# An antibody Fv against a bacterial plasmid stabilization protein

A proline marks the site on this bacterial plasmid stabilization protein, standing at the start of a helix, close to several strands and the C-terminal tail. All structures and outcomes described here are computed, and none has been tested in the laboratory.

Target sequence: MTVQFHPDAELEFKKAIEYYEQQERGLGIKFSGEVKRVLERIRINPTAWTSISKNLRRSLTNRFPYGILYHYSEANNIIYVVAVMHLHKEPKYWRDRME

Starting Fv: VH: EVQLVQSGAEVKKPGESLKISCKGSGYSFKSLRISWVRQMPGKGLEWMGFIYIYKSYTNYAPSFQGQVTISADKSISTAYLQWSSLKASDTAMYYCARIRWKDFTDFFDSWGQGTLVTVSS VL: DIQMTQSPSSLSASVGDRVTITCRASQSIGINLAWYQQKPGKAPKLLIYAASTLQSGVPSRFSGSGSGTDFTLTISSLQPEDFATYYCQQRNSFRFTFGQGTKVEIK

The two are predicted to dock like this:
Amino acid sequence: MTVQFHPDAELEFKKAIEYYEQQERGLGIKFSGEVKRVLERIRINPTAWTSISKNLRRSLTNRFPYGILYHYSEANNIIYVVAVMHLHKEPKYWRDRME
Amino acid sequence: EVQLVQSGAEVKKPGESLKISCKGSGYSFKSLRISWVRQMPGKGLEWMGFIYIYKSYTNYAPSFQGQVTISADKSISTAYLQWSSLKASDTAMYYCARIRWKDFTDFFDSWGQGTLVTVSS
Amino acid sequence: DIQMTQSPSSLSASVGDRVTITCRASQSIGINLAWYQQKPGKAPKLLIYAASTLQSGVPSRFSGSGSGTDFTLTISSLQPEDFATYYCQQRNSFRFTFGQGTKVEIK
């Protein structure tokens, strides 16, 4: 099972790590670790989380106000991360990433 | 459709600076990403790095980090590749290419015509 | 970083031949692989993206297959205009890598 990021989602992830590291040394590492654990749970059972629309699902981090928006391609055995989204962002700001 | 037009060929001496350009047209500006690709004489393609023109983010291949500067002027949709001090080994063809996201993959769907840079004593 | 190994590095073929070029990634890249054709003195031209999706305007004699680490470009019946160098290209984590290239020459 392969995990791939939309480039904007990868940039969101990188910028969020930098933000948390600036708030407290080591916090960016904790955030990154939690996102990676969420992705690993998705790899084990890609359909376990609630669909938010056709072909899209969201899994939440525990200690951070972030959700991982993803698409599971069963045909290709790939998980596509569409957004690493702060939960206070506008709904569907990621829509053009589903091109 | 996207069109990329590069600046003209350059003949330089070692130690001189150089900035070449890649101007894009015919696309949405808010997601424009431009790669630079080097091709040394008789050699293959080497990815150098890319820039998100409107997000002010650059990323470099490890072998090019610190060797070149990739920048942009978003007011004219133009990406730049820049050397502070050219070496003879910088003699190559340099392409710019647009990174397209489609079907959950990235690829280079539009290429500039190339800029030949010749560095010789 | 992910290394891409193309084989063969060159081949000679006749018009009408079936040609197969392979590309291997050092780790899984899913289907994030593209194929390009480059003729001397010209910019590369996209042939295939997403491992198997043919770019608009590319002849149907070109096809791509594979996922994960092993990928193939096939030309079912080589034409005179197909004598060129072919490159695969992957993307992972903001970084792109080209294969070394495969030169297809007239026999």

Binder residues carry the prefix H: for the heavy chain or L: for the light chain, and target residues carry none. Numbering is sequential along each chain. Each round mutates the best design so far.

## The helix face around Pro7

The first round makes H:Y57M in CDR-H2, which is predicted to be severely damaging. H:Tyr57 lies against Leu11 and Lys14 and hydrogen bonds to the lysine, whereas the methionine variant has no reliably modelled complex. A flexible thioether probably cannot replace a flat ring with a polar tip, and the tyrosine stays.

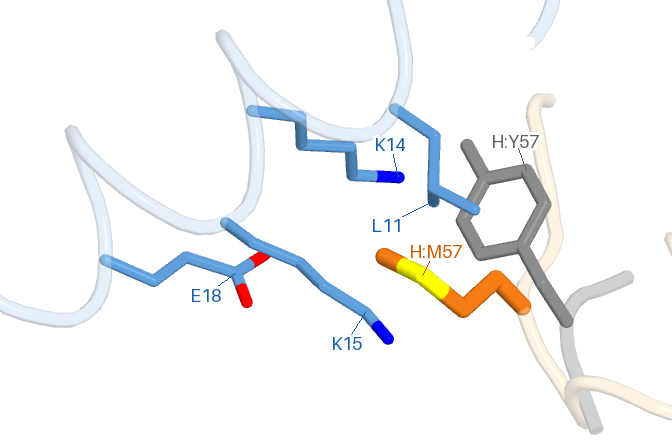
H:Y57M is shown with the old side chain in gray, the new one in orange, and the target's Leu11, Lys14, Lys15 and Glu18 in blue. Dashes in these pictures mark polar contacts in a single prediction; the discussion ignores those that don't recur across predictions.

In CDR-H1, H:R33Y is also predicted to be highly damaging. H:Arg33 rests on Pro7, and with tyrosine there the Fv cannot be placed with confidence. Aromatic rings often pair well with proline, but this position may need arginine's slender shape or its charge.

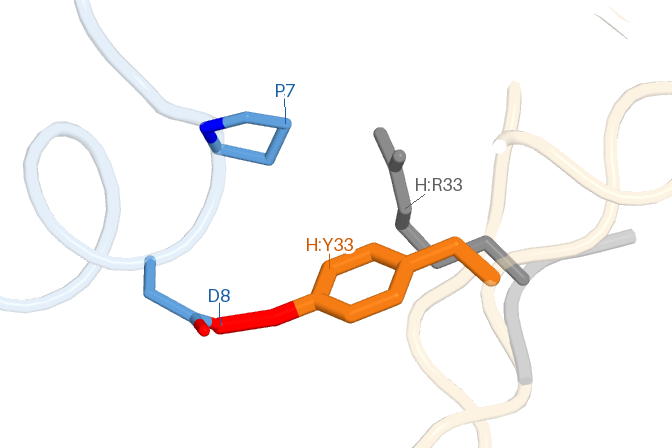
H:R33Y is shown beside the target's Pro7 and Asp8.

The CDR-L3 mutation L:F94M is predicted to be advantageous and is carried forward. The phenylalanine touched Glu10 and hydrogen bonded to it through the backbone. Methionine gives up that bond but spreads across Pro7, Glu10 and Lys14, suggesting that a pliable chain follows the helix better. Elsewhere, L:Arg91 loses its salt bridge to Glu10, while H:Ser31 gains a hydrogen bond to Asp8, H:Trp101 settles against Arg97, and H:Asp103 bonds to Glu99, backbone to backbone.

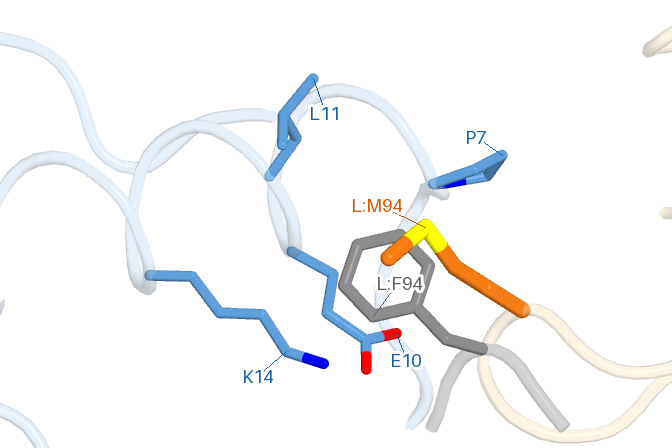
L:F94M is shown with the target's Pro7, Glu10, Leu11 and Lys14.

## The heavy-chain loops, from Asp8 to the tail

For H:D106N in CDR-H3, the predicted effect is severely damaging. H:Asp106 only grazes Pro7, yet exchanging its acid for an amide leaves no dependable model of the complex. The target contacts do not explain this, although the charge might help organize the binder's own loops.

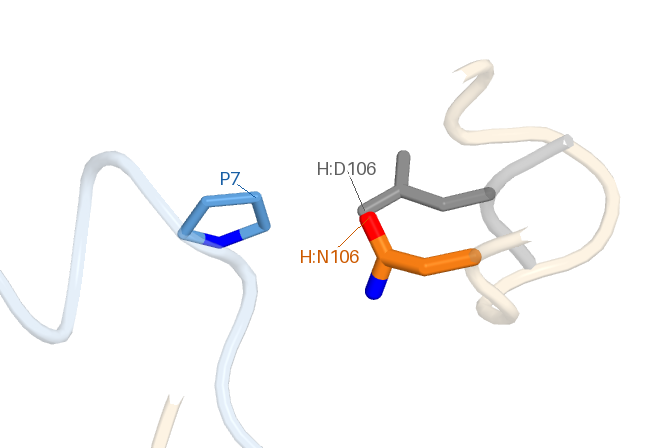
H:D106N is shown near the target's Pro7.

The next round pairs H:F29S in CDR-H1 with H:D103R in CDR-H3, a combination predicted to be advantageous, and both are kept. Neither residue at H:29 makes lasting contact with the target, and H:Arg103 retains the backbone bond to Glu99. Replacing a negative charge beside this terminal glutamate could relieve repulsion, but the gain cannot be assigned to either mutation alone.

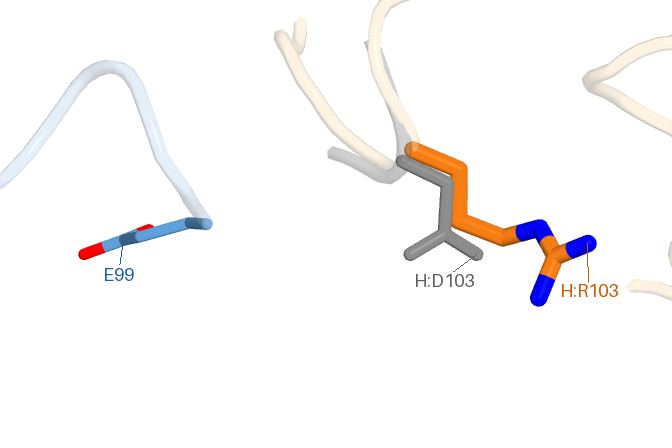
H:D103R is shown beside the target's Glu99.

H:S31L, in CDR-H1, is predicted to be damaging. The serine's hydrogen bond to Asp8 gives way to a leucine contact with Asp96. Trading a polar partner for a hydrocarbon next to an acid is plausibly a poor exchange, and the serine remains.

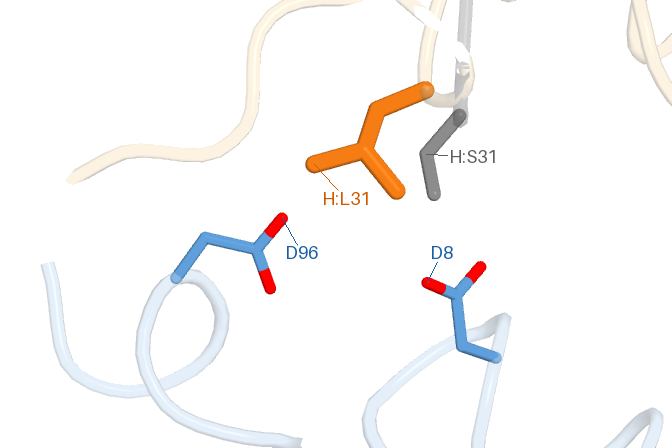
H:S31L is shown with the target's Asp8 and Asp96.

With H:Y52G in CDR-H2, the prediction is again damaging. H:Tyr52 covers Pro7 and Leu11 and hydrogen bonds to the Asp8 side chain and the backbone of Pro7 and Asp8. Glycine does none of this, which probably accounts for the decline. H:Ser31 also releases Asp8 and L:Met94 leaves Leu11, and new contacts from L:Ser28 to Thr2 and L:Arg91 to Pro7 do not compensate.

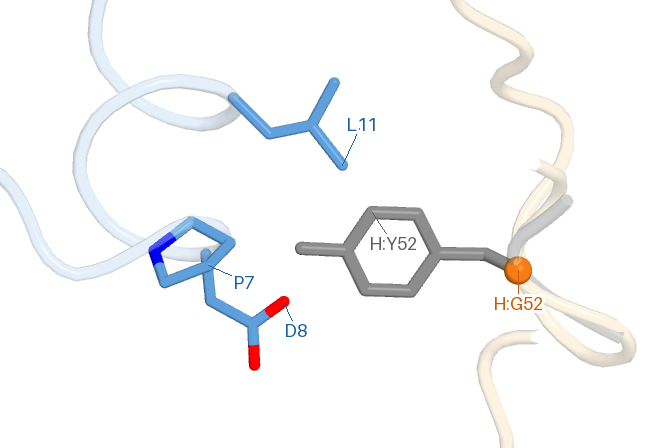
H:Y52G is shown with the target's Pro7, Asp8 and Leu11.

Back in CDR-H3, H:D106S is predicted to be damaging, though less so than asparagine. Serine brushes Pro7 as lightly as aspartate did. L:Arg91 gains contact with that proline, but H:Arg33 loses it, H:Tyr52 loses its bond to the Pro7 backbone, and H:Ser31 lets go of Asp8. Both substitutions fit an indirect, supporting role for the aspartate, although their different severity is unexplained.

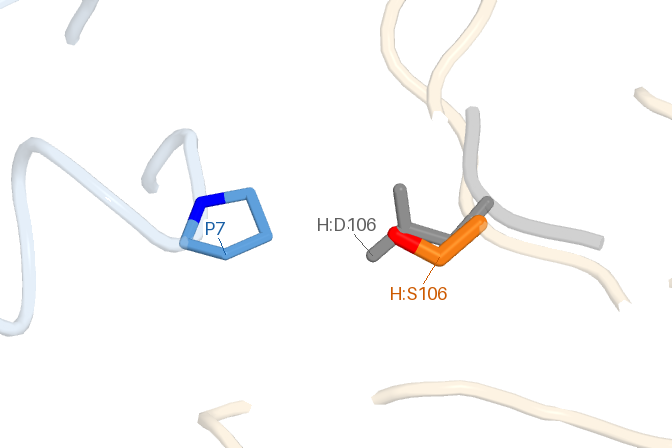
H:D106S is shown near the target's Pro7.

Together, H:Y52R and the CDR-H3 mutation H:W101L are predicted to be highly damaging, and no convincing complex emerges. The tyrosine held the start of the helix, while H:Trp101 spanned His6, Pro7 and Arg97 and hydrogen bonded to the Arg97 backbone. Leucine lacks the indole's breadth and its donor group, but either mutation could be responsible.

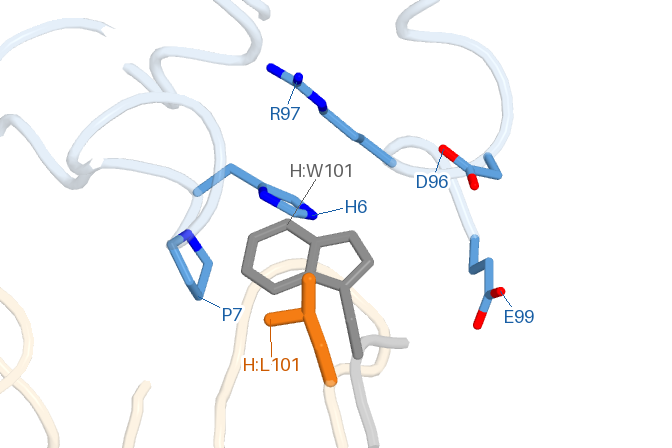
H:W101L is shown among the target's His6, Pro7, Asp96, Arg97 and Glu99.

## The strands and the neighbouring helix

In CDR-L3, L:R91H is predicted to be advantageous and joins the best design so far. The arginine hydrogen bonded to the backbone of Phe5, whereas histidine has no persistent target contact. L:Asn32 takes over from the L:Ile29 backbone in bonding to Gln4, and L:Ile31 parts from Asn76. These changes offer no clear reason for the gain, but they show that the Phe5 bond is dispensable in the model.

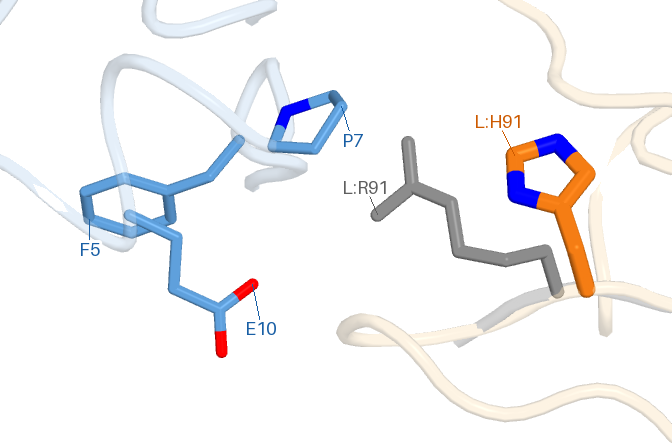
L:R91H is shown with the target's Phe5, Pro7 and Glu10.

The following round makes H:Y52P, which is predicted to be severely damaging. The tyrosine was bonded to Pro7 and Asp8 and lay against Leu11, and with proline the Fv finds no reliable position. Proline may distort the loop as well as removing those contacts, which would explain why it costs more than glycine did.

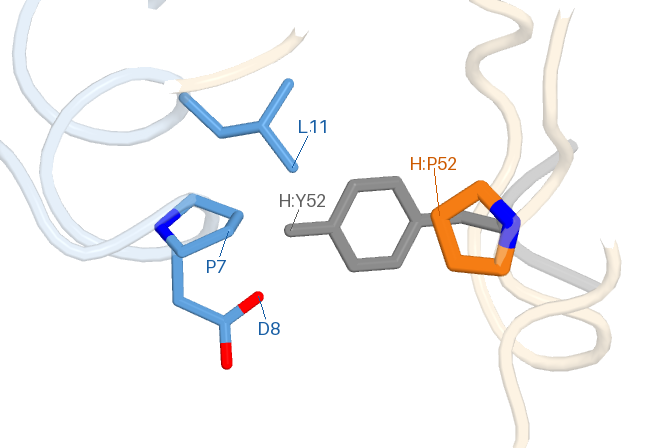
H:Y52P is shown beside the target's Pro7, Asp8 and Leu11.

H:F104L, in CDR-H3, has a damaging predicted effect. The phenylalanine nestles against His71, Tyr80 and Met98. Leucine keeps only Tyr80 of these, while adding a hydrogen bond from its backbone to Gln4. H:Trp101 picks up Tyr80 but loses its bond to Arg97, H:Arg103 releases Glu99, and L:Met94 leaves Pro7. The larger ring appears to help the loop engage the strands and the C-terminal segment at once.

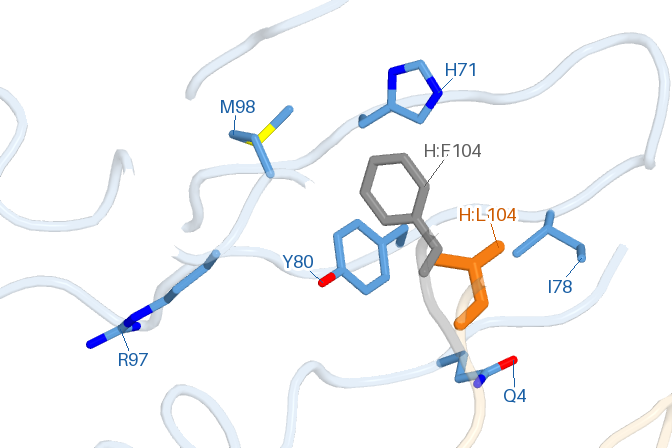
H:F104L is shown with the target's Gln4, His71, Ile78, Tyr80, Arg97 and Met98.

Combining H:Y52M with H:F104L is predicted to be highly damaging. The pair removes the rings facing Asp8 and Leu11 on one side and His71, Tyr80 and Met98 on the other, and yields no trustworthy complex. Because H:F104L alone was milder, the methionine evidently adds harm in this background.

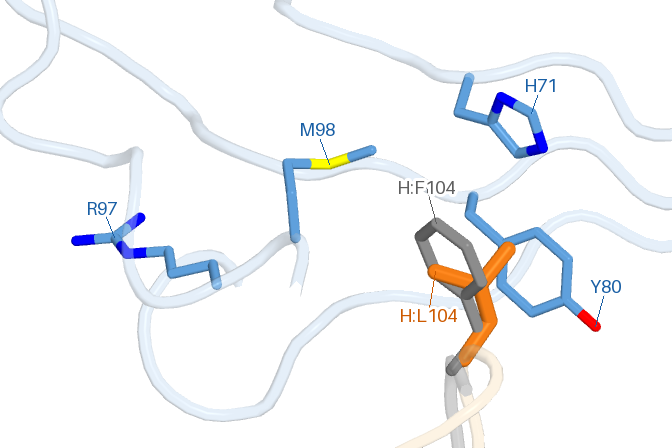
H:F104L is shown with the target's His71, Tyr80, Arg97 and Met98.

## The polar rim at Glu10, Gln4 and Glu99

The mutation L:M94E is predicted to be damaging. Methionine at this stage lies across Pro7, Glu10 and Leu11. Glutamate forms a salt bridge with Lys14, but it loses Pro7 and Leu11 and presses its charge close to Glu10. Repulsion and lost nonpolar contact probably outweigh the new ion pair.

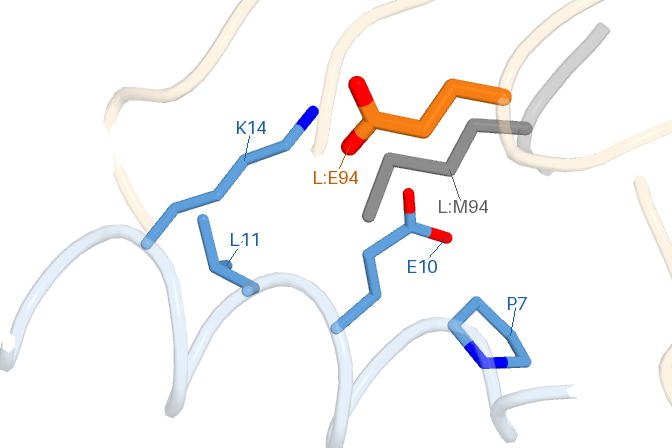
L:M94E is shown with the target's Pro7, Glu10, Leu11 and Lys14.

When H:R103Y is combined with L:N32F in CDR-L1, the predicted result is severely damaging. Beforehand, the H:Arg103 backbone bonded to Glu99 and L:Asn32 bonded to Gln4, and afterwards the placement of the Fv is uncertain. Bulky rings may crowd these polar edges, though their separate effects are unknown.

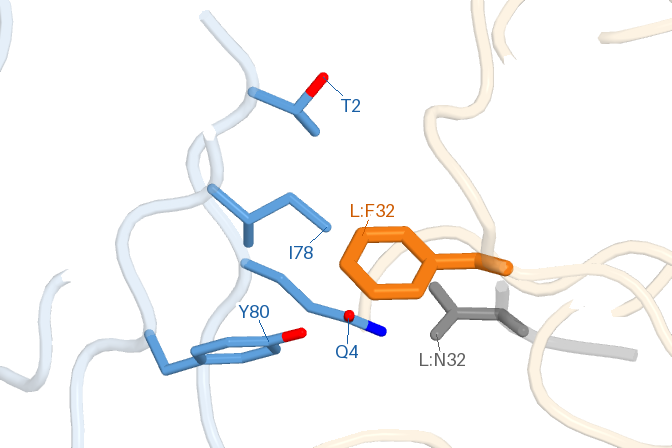
L:N32F is shown near the target's Thr2, Gln4, Ile78 and Tyr80.

Within CDR-H3, H:I99A and H:R103K are jointly predicted to be advantageous, and both are retained. Neither isoleucine nor alanine at H:99 steadily touches the target, and lysine preserves the backbone bond to Glu99. Gln4 switches from L:Asn32 back to the L:Ile29 backbone. The loop may sit more comfortably, but the contacts neither explain the gain nor single out a mutation.

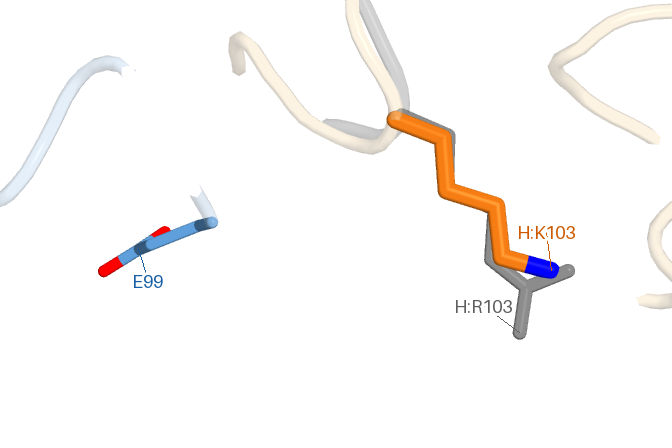
H:R103K is shown beside the target's Glu99.

## The interface as a whole

The best design overall carries H:F29S, H:I99A, H:D103K, L:R91H and L:F94M. Its interface is confidently modelled and predicted to be far better than that of the starting Fv.

Final Fv: VH: EVQLVQSGAEVKKPGESLKISCKGSGYSSKSLRISWVRQMPGKGLEWMGFIYIYKSYTNYAPSFQGQVTISADKSISTAYLQWSSLKASDTAMYYCARARWKKFTDFFDSWGQGTLVTVSS VL: DIQMTQSPSSLSASVGDRVTITCRASQSIGINLAWYQQKPGKAPKLLIYAASTLQSGVPSRFSGSGSGTDFTLTISSLQPEDFATYYCQQHNSMRFTFGQGTKVEIK

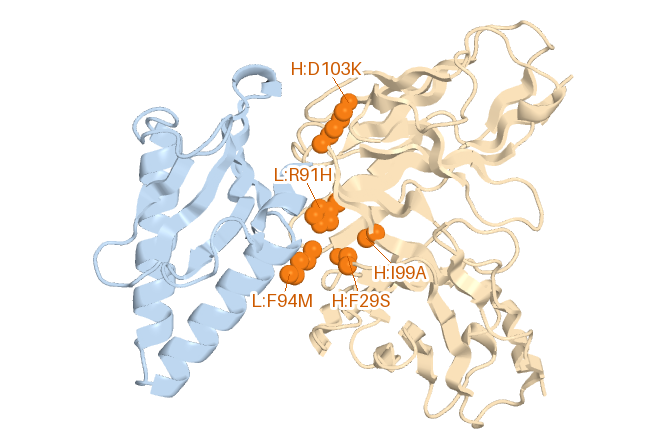
The final complex is shown with the target in pale blue, the binder in pale orange, and side chains that differ from the start as orange spheres.

The predictions favor an interface carried by heavy-chain aromatics: H:Tyr52 at Pro7 and Asp8, H:Tyr57 on Leu11, and H:Phe104 against His71, Tyr80 and Met98. H:Trp101 links His6 and Pro7 to Arg97, although it is never mutated alone. Around these, they favor arginine at H:33, a small hydrogen-bonding residue at H:31, aspartate at H:106, a flexible nonpolar chain at L:94, and histidine over arginine at L:91. Position H:103 meets Glu99 through its backbone, and arginine or lysine there accompanies predicted gains.

They disfavor stripping rings from the core, putting leucine in place of the serine that meets Asp8, bringing an acid close to Glu10, and adding rings at H:103 and L:32 together. They also argue against neutralizing H:Asp106, however little of the target it touches.